Substitutions in an antibody Fv against a DUF4325 domain-containing protein

The site on this DUF4325 domain-containing protein sets loops rich in aspartate and asparagine beside a helix bearing leucines, a tyrosine and lysines. A binder has to cover nonpolar surface while giving the neighbouring polar groups something in exchange for the water they lose. The structures and changes in binding described here are all computed, not measured.

The target sequence is: MERVFVKDIINSKIAVSPEKGELLYRYLENAIHKRKKTTLSFLDVNDTTTAFLNKAIGNLYNHFSSDVLNQTLTIADMDNLDKYLLSKVITRAKLDIKTNENLTKNIDEVFENE

The starting antibody Fv is: VH: QVQLQESGPGLVKPSETLSLTCTVSGFSPSDYSIHWVRQAPGKGLEWLGVIFADGETGYNTPFTSRLTISVDTSKNQFSLKLSSVTAADTAVYYCARREDHPFAHWGQGTLVTVSS VL: EIVLTQSPDFQSVTPKEKVTITCRASQSVRNNLHWYQQKPDQSPKLLIKHASTLISGIPSRFSGSGSGTDFTLTINSLEAEDAATYYCQQTNPVGRTFGQGTKLEIK

Computed backbone of the complex, before any changes:
């Protein structure tokens, strides 16, 4: 399990722009292709937006299954307000959500237990 | 240097709308969320809500029907509107910016009194 | 809703003494518990983030500890300027809540 930091990947503590989101997406896409188990830490990230999170994380659901993502990617050190934003992003990215149980499971499985 | 400054009327009549402005400098409002917190005289702190850099908002549950937070990035200004006010809404109102979860930067606060 | 309960509500204290203020959460907030100082007619000032991380510029006599539901703010050698009201704040759920405050006065 490798721990990597959003601030290092995007070279900024400000995770708001889609352009910065694309940088993070490219990193995560490569790691997931290699099935490298990754903990993505939001430590010291001051702010984020759905625009950033959509590009960086939401877009992964267009290219990888939820099973692959749940086995390879863990999100850590996120402010709960930002977790709320991410949960909305993930929900939107999953076009065929059938039950609240699947939605709840997917959200819970990507967040690190602290 | 990060600065936030609240402004608005000192007095608002019951049942009307309280309107406040938070003017910011030392950072871009397009890069940060801004929070509103209030403190009734002699009482503790109460979080009201947040506006994120992309304009999305989140409101504390008791205020969801009465509170509107907005931003004008061209003016470096955030706004708060609280409708249908009563004496219970008398408070000092603060805007604040978080850093790594808690509020590291606060405005000076502005007192709003709700009275006939 | 997570409720934060501080103890004591008020304490009259002597300079140079050790002061302990507690904050209890109604359910676990992990380490997402922060401490603020507020002097009369001033805005709150962040002292400690994430239970135990001292904010740059805050005197080292302040420290924080705890996790889960039980948290403590300690002032190891109280100074007169530390007379203020202290608030804990949690950031674990959507939304943010504060404790009711602990007022310290100098004897």
């Amino acid at each position: 399990m490798e721990r990597v930091f959003v601030k290092d990947i995007i070279n900024s503590k400000i995770a708001v722009s889609p352009e910065k989101g694309e940088l993070l997406y490219r990193y995560l896409e490569n790691a997931i292709h290699k099935r490298k188990k990754t903990t993505l830490s939001f430590l010291d990230v001051n702010d984020t937006t759905t625009a950033f999170l959509n590009k960086a994380i939401g877009n992964l659901y267009n290219h990888f299954s939820s099973d692959v993502l749940n086995q390879t990617l863990t999100i850590a050190d996120m402010d709960n307000l930002d977790k709320y934003l991410l949960s909305k992003v993930i929900t939107r990215a999953k076009l065929d959500i059938k039950t609240n149980e699947n939605l709840t499971k997917n959200i819970d499985e990507v967040f690190e237990n602290e | 240097q990060v600065q936030l400054q609240e402004s608005g009327p000192g007095l608002v009549k019951p049942s009307e709308t309280l309107s406040l402005t938070c003017t910011v400098s030392g950072f871009s409002p397009s890069d940060y969320s801004i929070h509103w917190v209030r403190q009734a005289p002699g009482k503790g702190l109460e979080w009201l809500g947040v506006i994120f850099a992309d304009g999305e908002t989140g409101y504390n549950t008791p205020f969801t029907s009465r509170l509107t937070i907005s931003v004008d990035t061209s003016k470096n200004q955030f706004s708060l509107k609280l409708s249908s006010v009563t004496a219970a809404d008398t408070a000092v109102y603060y805007c604040a910016r978080r850093e790594d979860h808690p509020f590291a930067h606060w405005g000076q606060g502005t007192l709003v009194t709700v009275s006939s | 809703e997570i409720v934060l309960t501080q103890s004591p509500d008020f304490q009259s204290v002597t300079p140079k003494e050790k002061v302990t203020i507690t904050c209890r959460a109604s359910q676990s907030v992990r380490n997402n518990l922060h401490w603020y100082q507020q002097k009369p007619d001033q805005s709150p000032k962040l002292l400690i983030k994430h239970a135990s991380t001292l904010i740059s510029g805050i005197p080292s006599r302040f420290s924080g500890s705890g996790s889960g539901t039980d948290f403590t703010l300690t002032i190891n050698s109280l100074e007169a300027e530390d007379a203020a009201t202290y608030y804990c704040q949690q950031t674990n759920p959507v939304g943010r809540t504060f404790g009711q405050g602990t007022k310290l006065e100098i004897k």

Numbering runs sequentially along each chain, and binder residues are marked heavy or light. In the starting model, heavy Arg98 forms salt bridges with target Asp47, Asp79 and Asp82, light Arg96 also pairs with target Asp79, and heavy Phe52 lies against target Leu81 and Leu85. Each trial alters the best design so far, the incumbent.

The first trial is heavy G58V, in CDR-H2, where the glycine has no lasting contact with the target. Swap in the valine and the Fv ends up a far stronger predicted binder, so this becomes the incumbent. The new side chain rests on target Leu81 and Tyr84, and heavy Val50 also meets that leucine. Heavy Glu56 trades its salt bridge with target Lys88 for a hydrogen bond to target Thr50, and heavy Arg98 loses a hydrogen bond. The gain probably comes from burying more of the helix's nonpolar face, which glycine has no side chain to do.

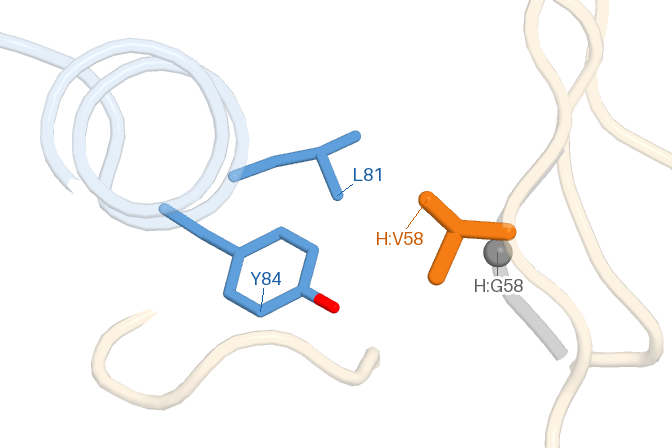
Heavy G58V, with the old residue in gray, the new one in orange, and target Leu81 and Tyr84 in blue. In every panel, a dashed line is a polar contact in that particular model; the text goes by what most predictions agree on, which may be fewer bonds.

Next is heavy S33G, in CDR-H1, where the serine hydrogen bonds to target Asp47 through both backbone and hydroxyl. As long as the glycine is included, the Fv is expected to outbind the incumbent, and it is carried forward. The backbone bond survives, while neighbouring heavy Tyr32 now touches target Asp47 and hydrogen bonds to target Asn46. Farther off, heavy Asp54 meets target Ala51 and light Asn92 loses its backbone bond to target Asn80. Removing the side chain may let the loop settle closer, repaying the loss of the hydroxyl.

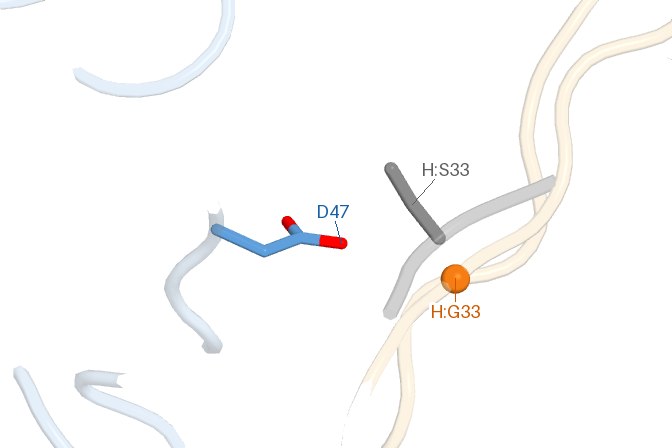
Heavy S33G beside target Asp47.

Heavy H101S, in CDR-H3, replaces a histidine that leans on target Asp79 and hydrogen bonds to its backbone. Relative to the incumbent, it makes the modelled interaction stronger, and it is kept. The serine hydrogen bonds to the carboxylate of that aspartate instead. A small hydroxyl donor seems to suit this acid better than a bulky ring does.

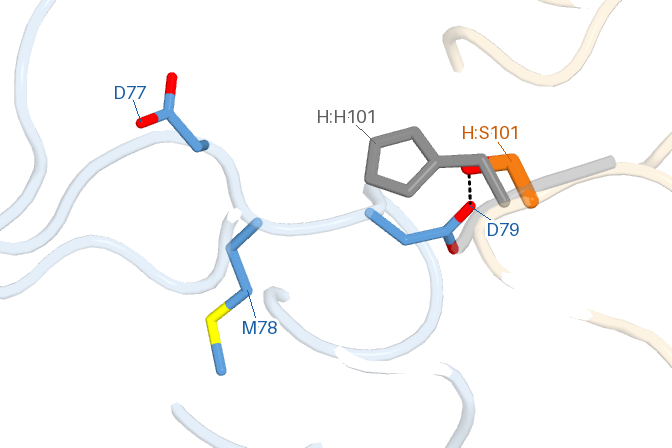
Heavy H101S with target Asp77, Met78 and Asp79.

Heavy S101D then exchanges that serine, with its bond to target Asp79, for aspartate. The Fv ends up a far weaker predicted binder, so the serine stays. Although the new residue hydrogen bonds to the backbone of target Asn80, it presses its negative charge against target Asp79, and heavy Asp100 now lies near the same acid. Heavy Val58 also loses its hold on target Leu81 and Tyr84. Charge repulsion is the likely cause, with effects that apparently spread across the interface.

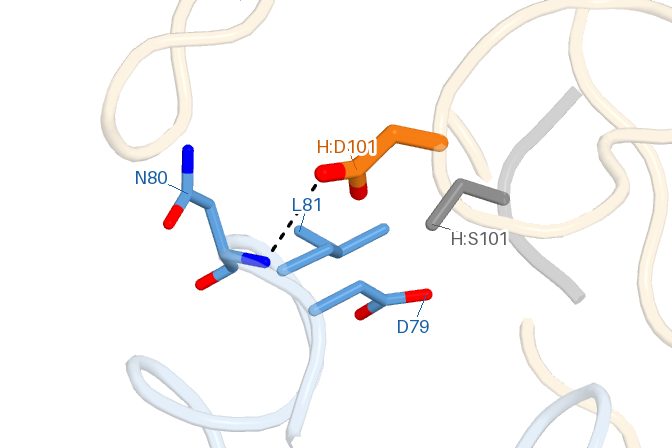
Heavy S101D with target Asp79, Asn80 and Leu81.

The fifth trial combines heavy D100G with light P93S. The CDR-H3 aspartate sits near the like charge of target Asp44 and bonds through its backbone to target Asn46, while the CDR-L3 proline only grazes target Asn80. With both included, the Fv is predicted to outbind the incumbent, and both are retained. Heavy Gly100 makes a backbone-to-backbone hydrogen bond with target Asn46, light Ser93 just brushes target Asn80 and Leu81, and heavy Arg98 fits less snugly against target Asp47. Relief of repulsion or a more comfortable backbone in either loop could contribute, but neither substitution can be credited alone.

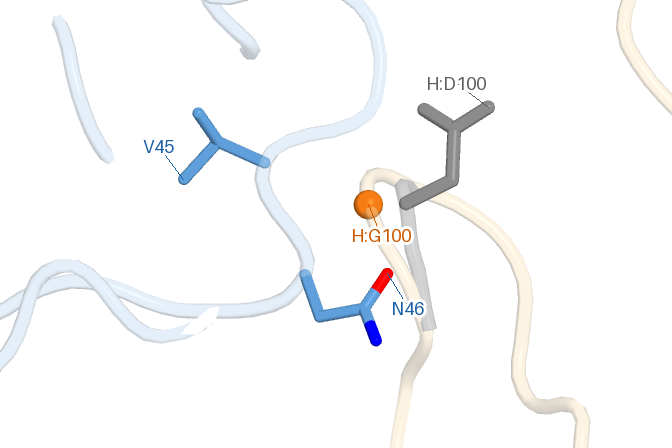
Heavy D100G with target Val45 and Asn46.

Light N92S shortens a CDR-L3 residue whose backbone, in the present incumbent, again hydrogen bonds to target Asn80. The computed interaction is neither stronger nor weaker, and the asparagine remains. Serine makes the same bond, which presumably depends little on which of these side chains is attached.

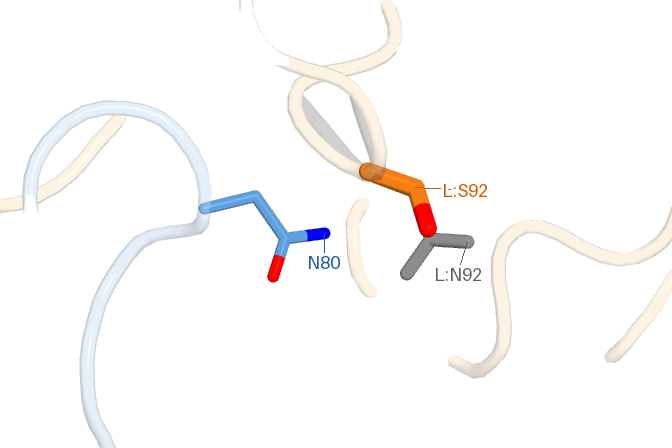
Light N92S beside target Asn80.

Heavy G100E puts an acid in place of the glycine that pairs with the backbone of target Asn46. Swap it in and the Fv is predicted to bind much like the incumbent, which stands. The glutamate preserves that pairing, lies against target Asp44 and hydrogen bonds to its backbone, at the price of bringing like charges together. These effects may cancel. Evidently an acid can be tolerated here, so charge removal alone is a doubtful explanation for the fifth trial.

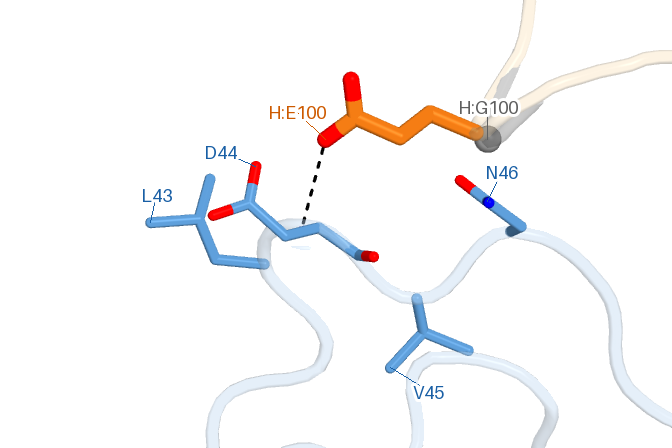
Heavy G100E with target Leu43, Asp44, Val45 and Asn46.

Light R30L changes a CDR-L1 arginine that pairs with target Glu114 in the starting model but now sits near the positive charge of target Lys83. With leucine included, predicted binding tracks the incumbent closely, and the substitution is not taken up. The leucine finds no consistent partner, suggesting that this position contributes little in the current pose.

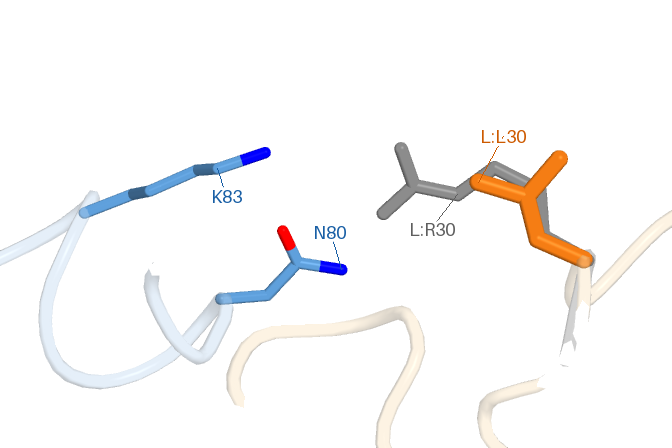
Light R30L with target Asn80 and Lys83.

The ninth trial pairs heavy G33A with light V94T. The glycine bonds through its backbone to target Asp47, and the CDR-L3 valine rests on target Tyr84. Relative to the incumbent, the pair makes the predicted interaction weaker and is dropped. Both new residues keep those contacts, but heavy Tyr32 loses its grip on target Asn46 and Asp47. That roughly reverses the second trial and hints that even a methyl group at heavy position 33 disturbs the loop. A more polar threonine against the target's tyrosine could also cost something, and the trial cannot separate the two.

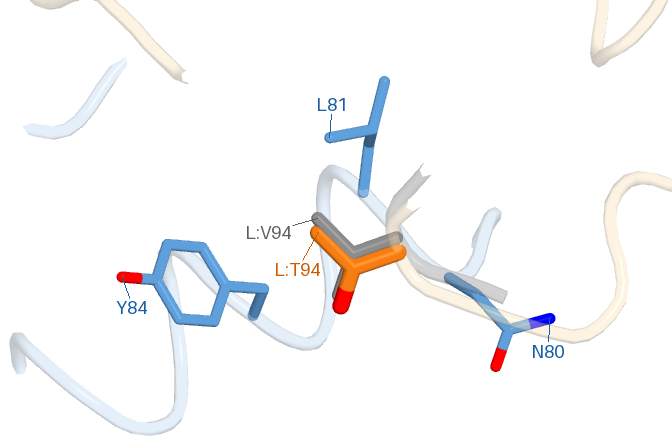
Light V94T with target Asn80, Leu81 and Tyr84.

Heavy E56D shortens a CDR-H2 glutamate that hydrogen bonds to target Thr50 and has by now regained its salt bridge with target Lys88. The Fv ends up binding about like the incumbent in the prediction, so glutamate stays. Aspartate keeps the hydrogen bond but gives up the salt bridge, which therefore seems to be worth little, as is common for ion pairs that compete with water.

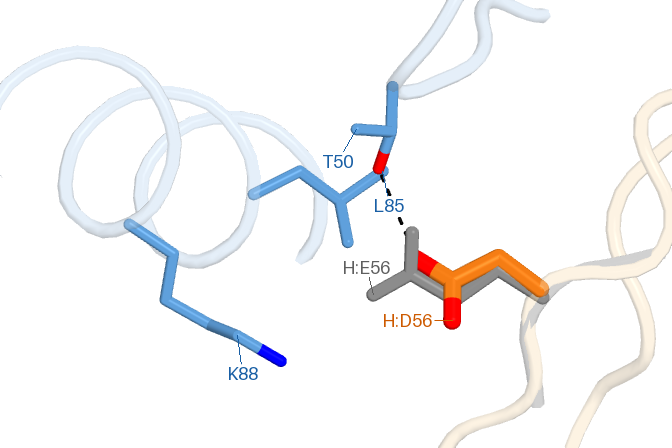
Heavy E56D with target Thr50, Leu85 and Lys88.

Heavy E56I and heavy G100F come together, placing hydrophobic side chains where glutamate meets target Thr50 and Lys88 and glycine meets the backbone of target Asn46. As long as both are included, the Fv is expected to underperform the incumbent by a wide margin, and neither is kept. The binder shifts on the target. The isoleucine contacts target Thr50, Lys88, Val89 and Arg92, while the phenylalanine lies on target Ile14 and Asn46 and bonds through its backbone to target Asp47. Heavy Asp31 and Tyr32 both leave target Ile14, and the tyrosine loses its bond to target Asn46. The phenyl ring may be displacing CDR-H1, though losing the glutamate's polar contacts could matter too.

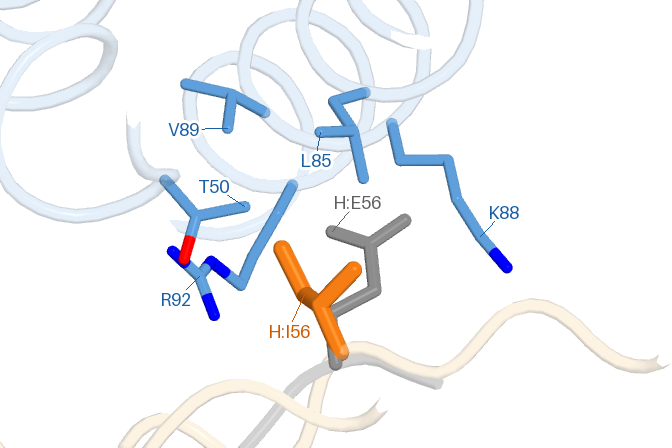
Heavy E56I, with the old binder laid onto the new pose, near target Thr50, Leu85, Lys88, Val89 and Arg92.

The twelfth trial joins heavy E56D to light T91S. The glutamate engages target Thr50 and Lys88, whereas the CDR-L3 threonine only skims target Asp79 and Asn80. Relative to the incumbent, the modelled interaction is essentially unchanged, and the pair is set aside. The aspartate again holds just the hydrogen bond, and the serine's contact is as faint as the threonine's, so both changes appear to be tolerated.

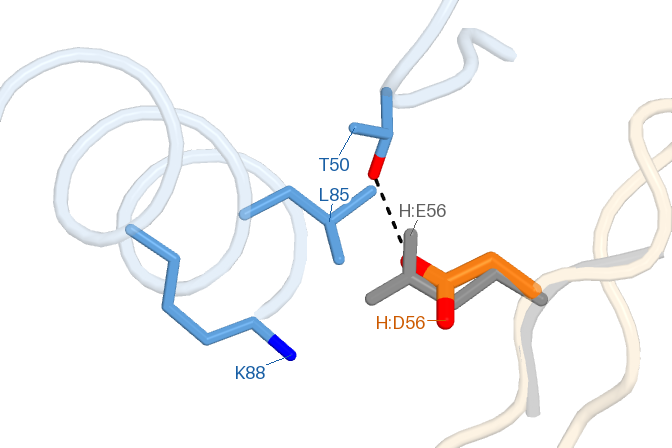
Heavy E56D in the paired trial, with target Thr50, Leu85 and Lys88.

Light T91S is then tried alone, at the same glancing contact with target Asp79 and Asn80. Swap it in and predicted binding matches the incumbent's, so the threonine is retained. Serine skims the same residues. The methyl group seems dispensable, and the preceding trial is unlikely to conceal a gain offset by a loss.

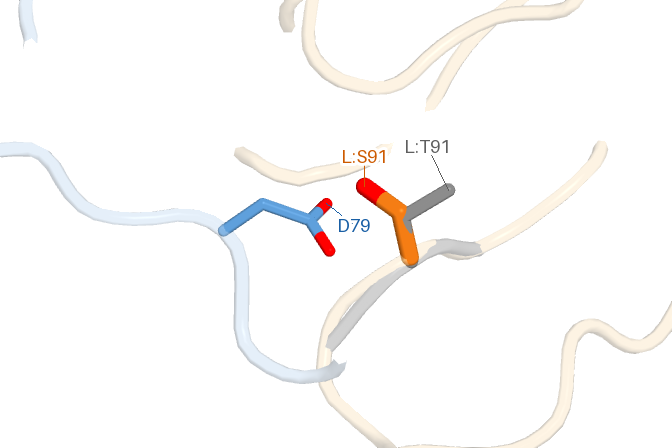
Light T91S beside target Asp79.

Light V94W puts a large aromatic ring in place of the valine resting on target Tyr84. With tryptophan included, the Fv is predicted to underperform the incumbent, and valine stays. The contact with the tyrosine disappears, leaving only a slight touch on target Asn80. The indole is probably too large for the space that valine fills.

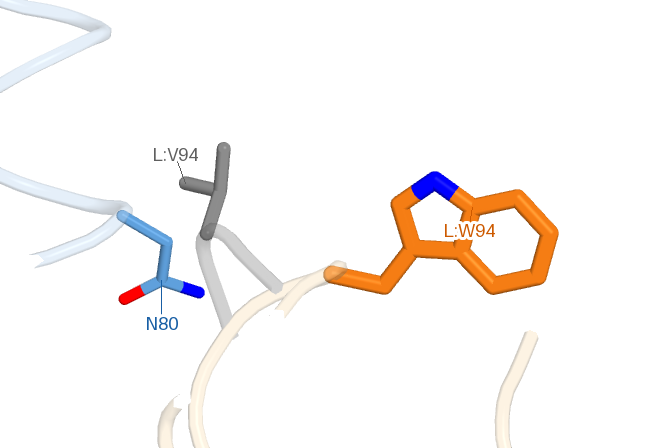
Light V94W, with the old binder laid onto the new pose, near target Asn80.

Heavy E99D shortens a CDR-H3 glutamate lying against target Asn46. Relative to the incumbent, it makes the computed interaction neither stronger nor weaker, and it is not adopted. Aspartate touches the same residue, so the extra reach of glutamate appears unnecessary.

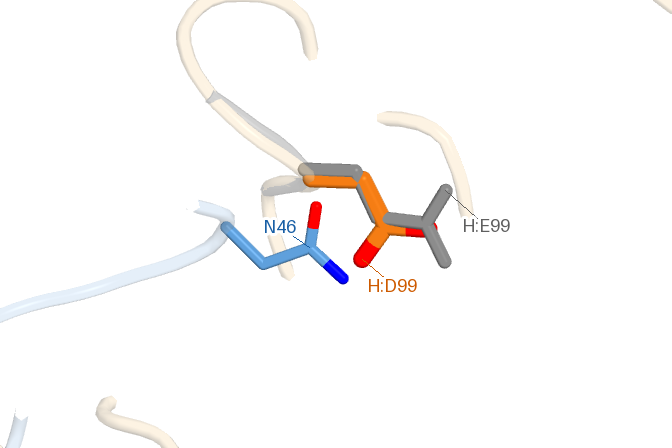
Heavy E99D beside target Asn46.

The best design overall is the incumbent from the fifth trial, carrying heavy S33G, G58V, D100G and H101S with light P93S. It is predicted to bind far better than the start, and its interface is modelled with confidence.

Its sequence is: VH: QVQLQESGPGLVKPSETLSLTCTVSGFSPSDYGIHWVRQAPGKGLEWLGVIFADGETVYNTPFTSRLTISVDTSKNQFSLKLSSVTAADTAVYYCARREGSPFAHWGQGTLVTVSS VL: EIVLTQSPDFQSVTPKEKVTITCRASQSVRNNLHWYQQKPDQSPKLLIKHASTLISGIPSRFSGSGSGTDFTLTINSLEAEDAATYYCQQTNSVGRTFGQGTKLEIK

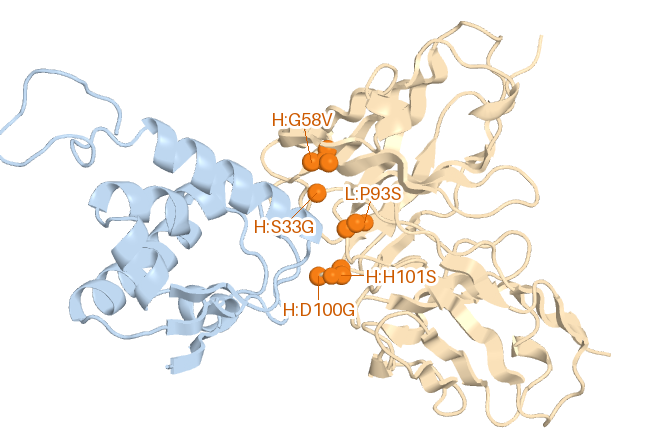
The whole final complex, with the target in pale blue, the binder in pale orange, and side chains that differ from the start as orange spheres.

Against the target's helix, the predictions favor nonpolar side chains that fit the available space: valine at heavy 58 on target Leu81 and Tyr84, and valine at light 94 on that tyrosine, alongside heavy Val50 and Phe52. Against the target's acids they favor a small neutral donor, serine, at heavy 101. Heavy Arg98 and light Arg96 supply the salt bridges there, although no trial tests them. Along the target loop at Asn46 and Asp47, they favor backbone hydrogen bonds, with glycine at heavy 33 apparently letting heavy Tyr32 engage, and either glycine or glutamate serving at heavy 100. Either acid at heavy 56 can hydrogen bond to target Thr50, and heavy 99 and light 30, 91 and 92 tolerate the substitutions tried.

The predictions disfavor an acid at heavy 101, next to target Asp79, and a residue as bulky as tryptophan at light 94. They also count against large hydrophobic residues at heavy 56 and 100 together, and against alanine at heavy 33 combined with threonine at light 94, though in each pair the responsible substitution remains uncertain.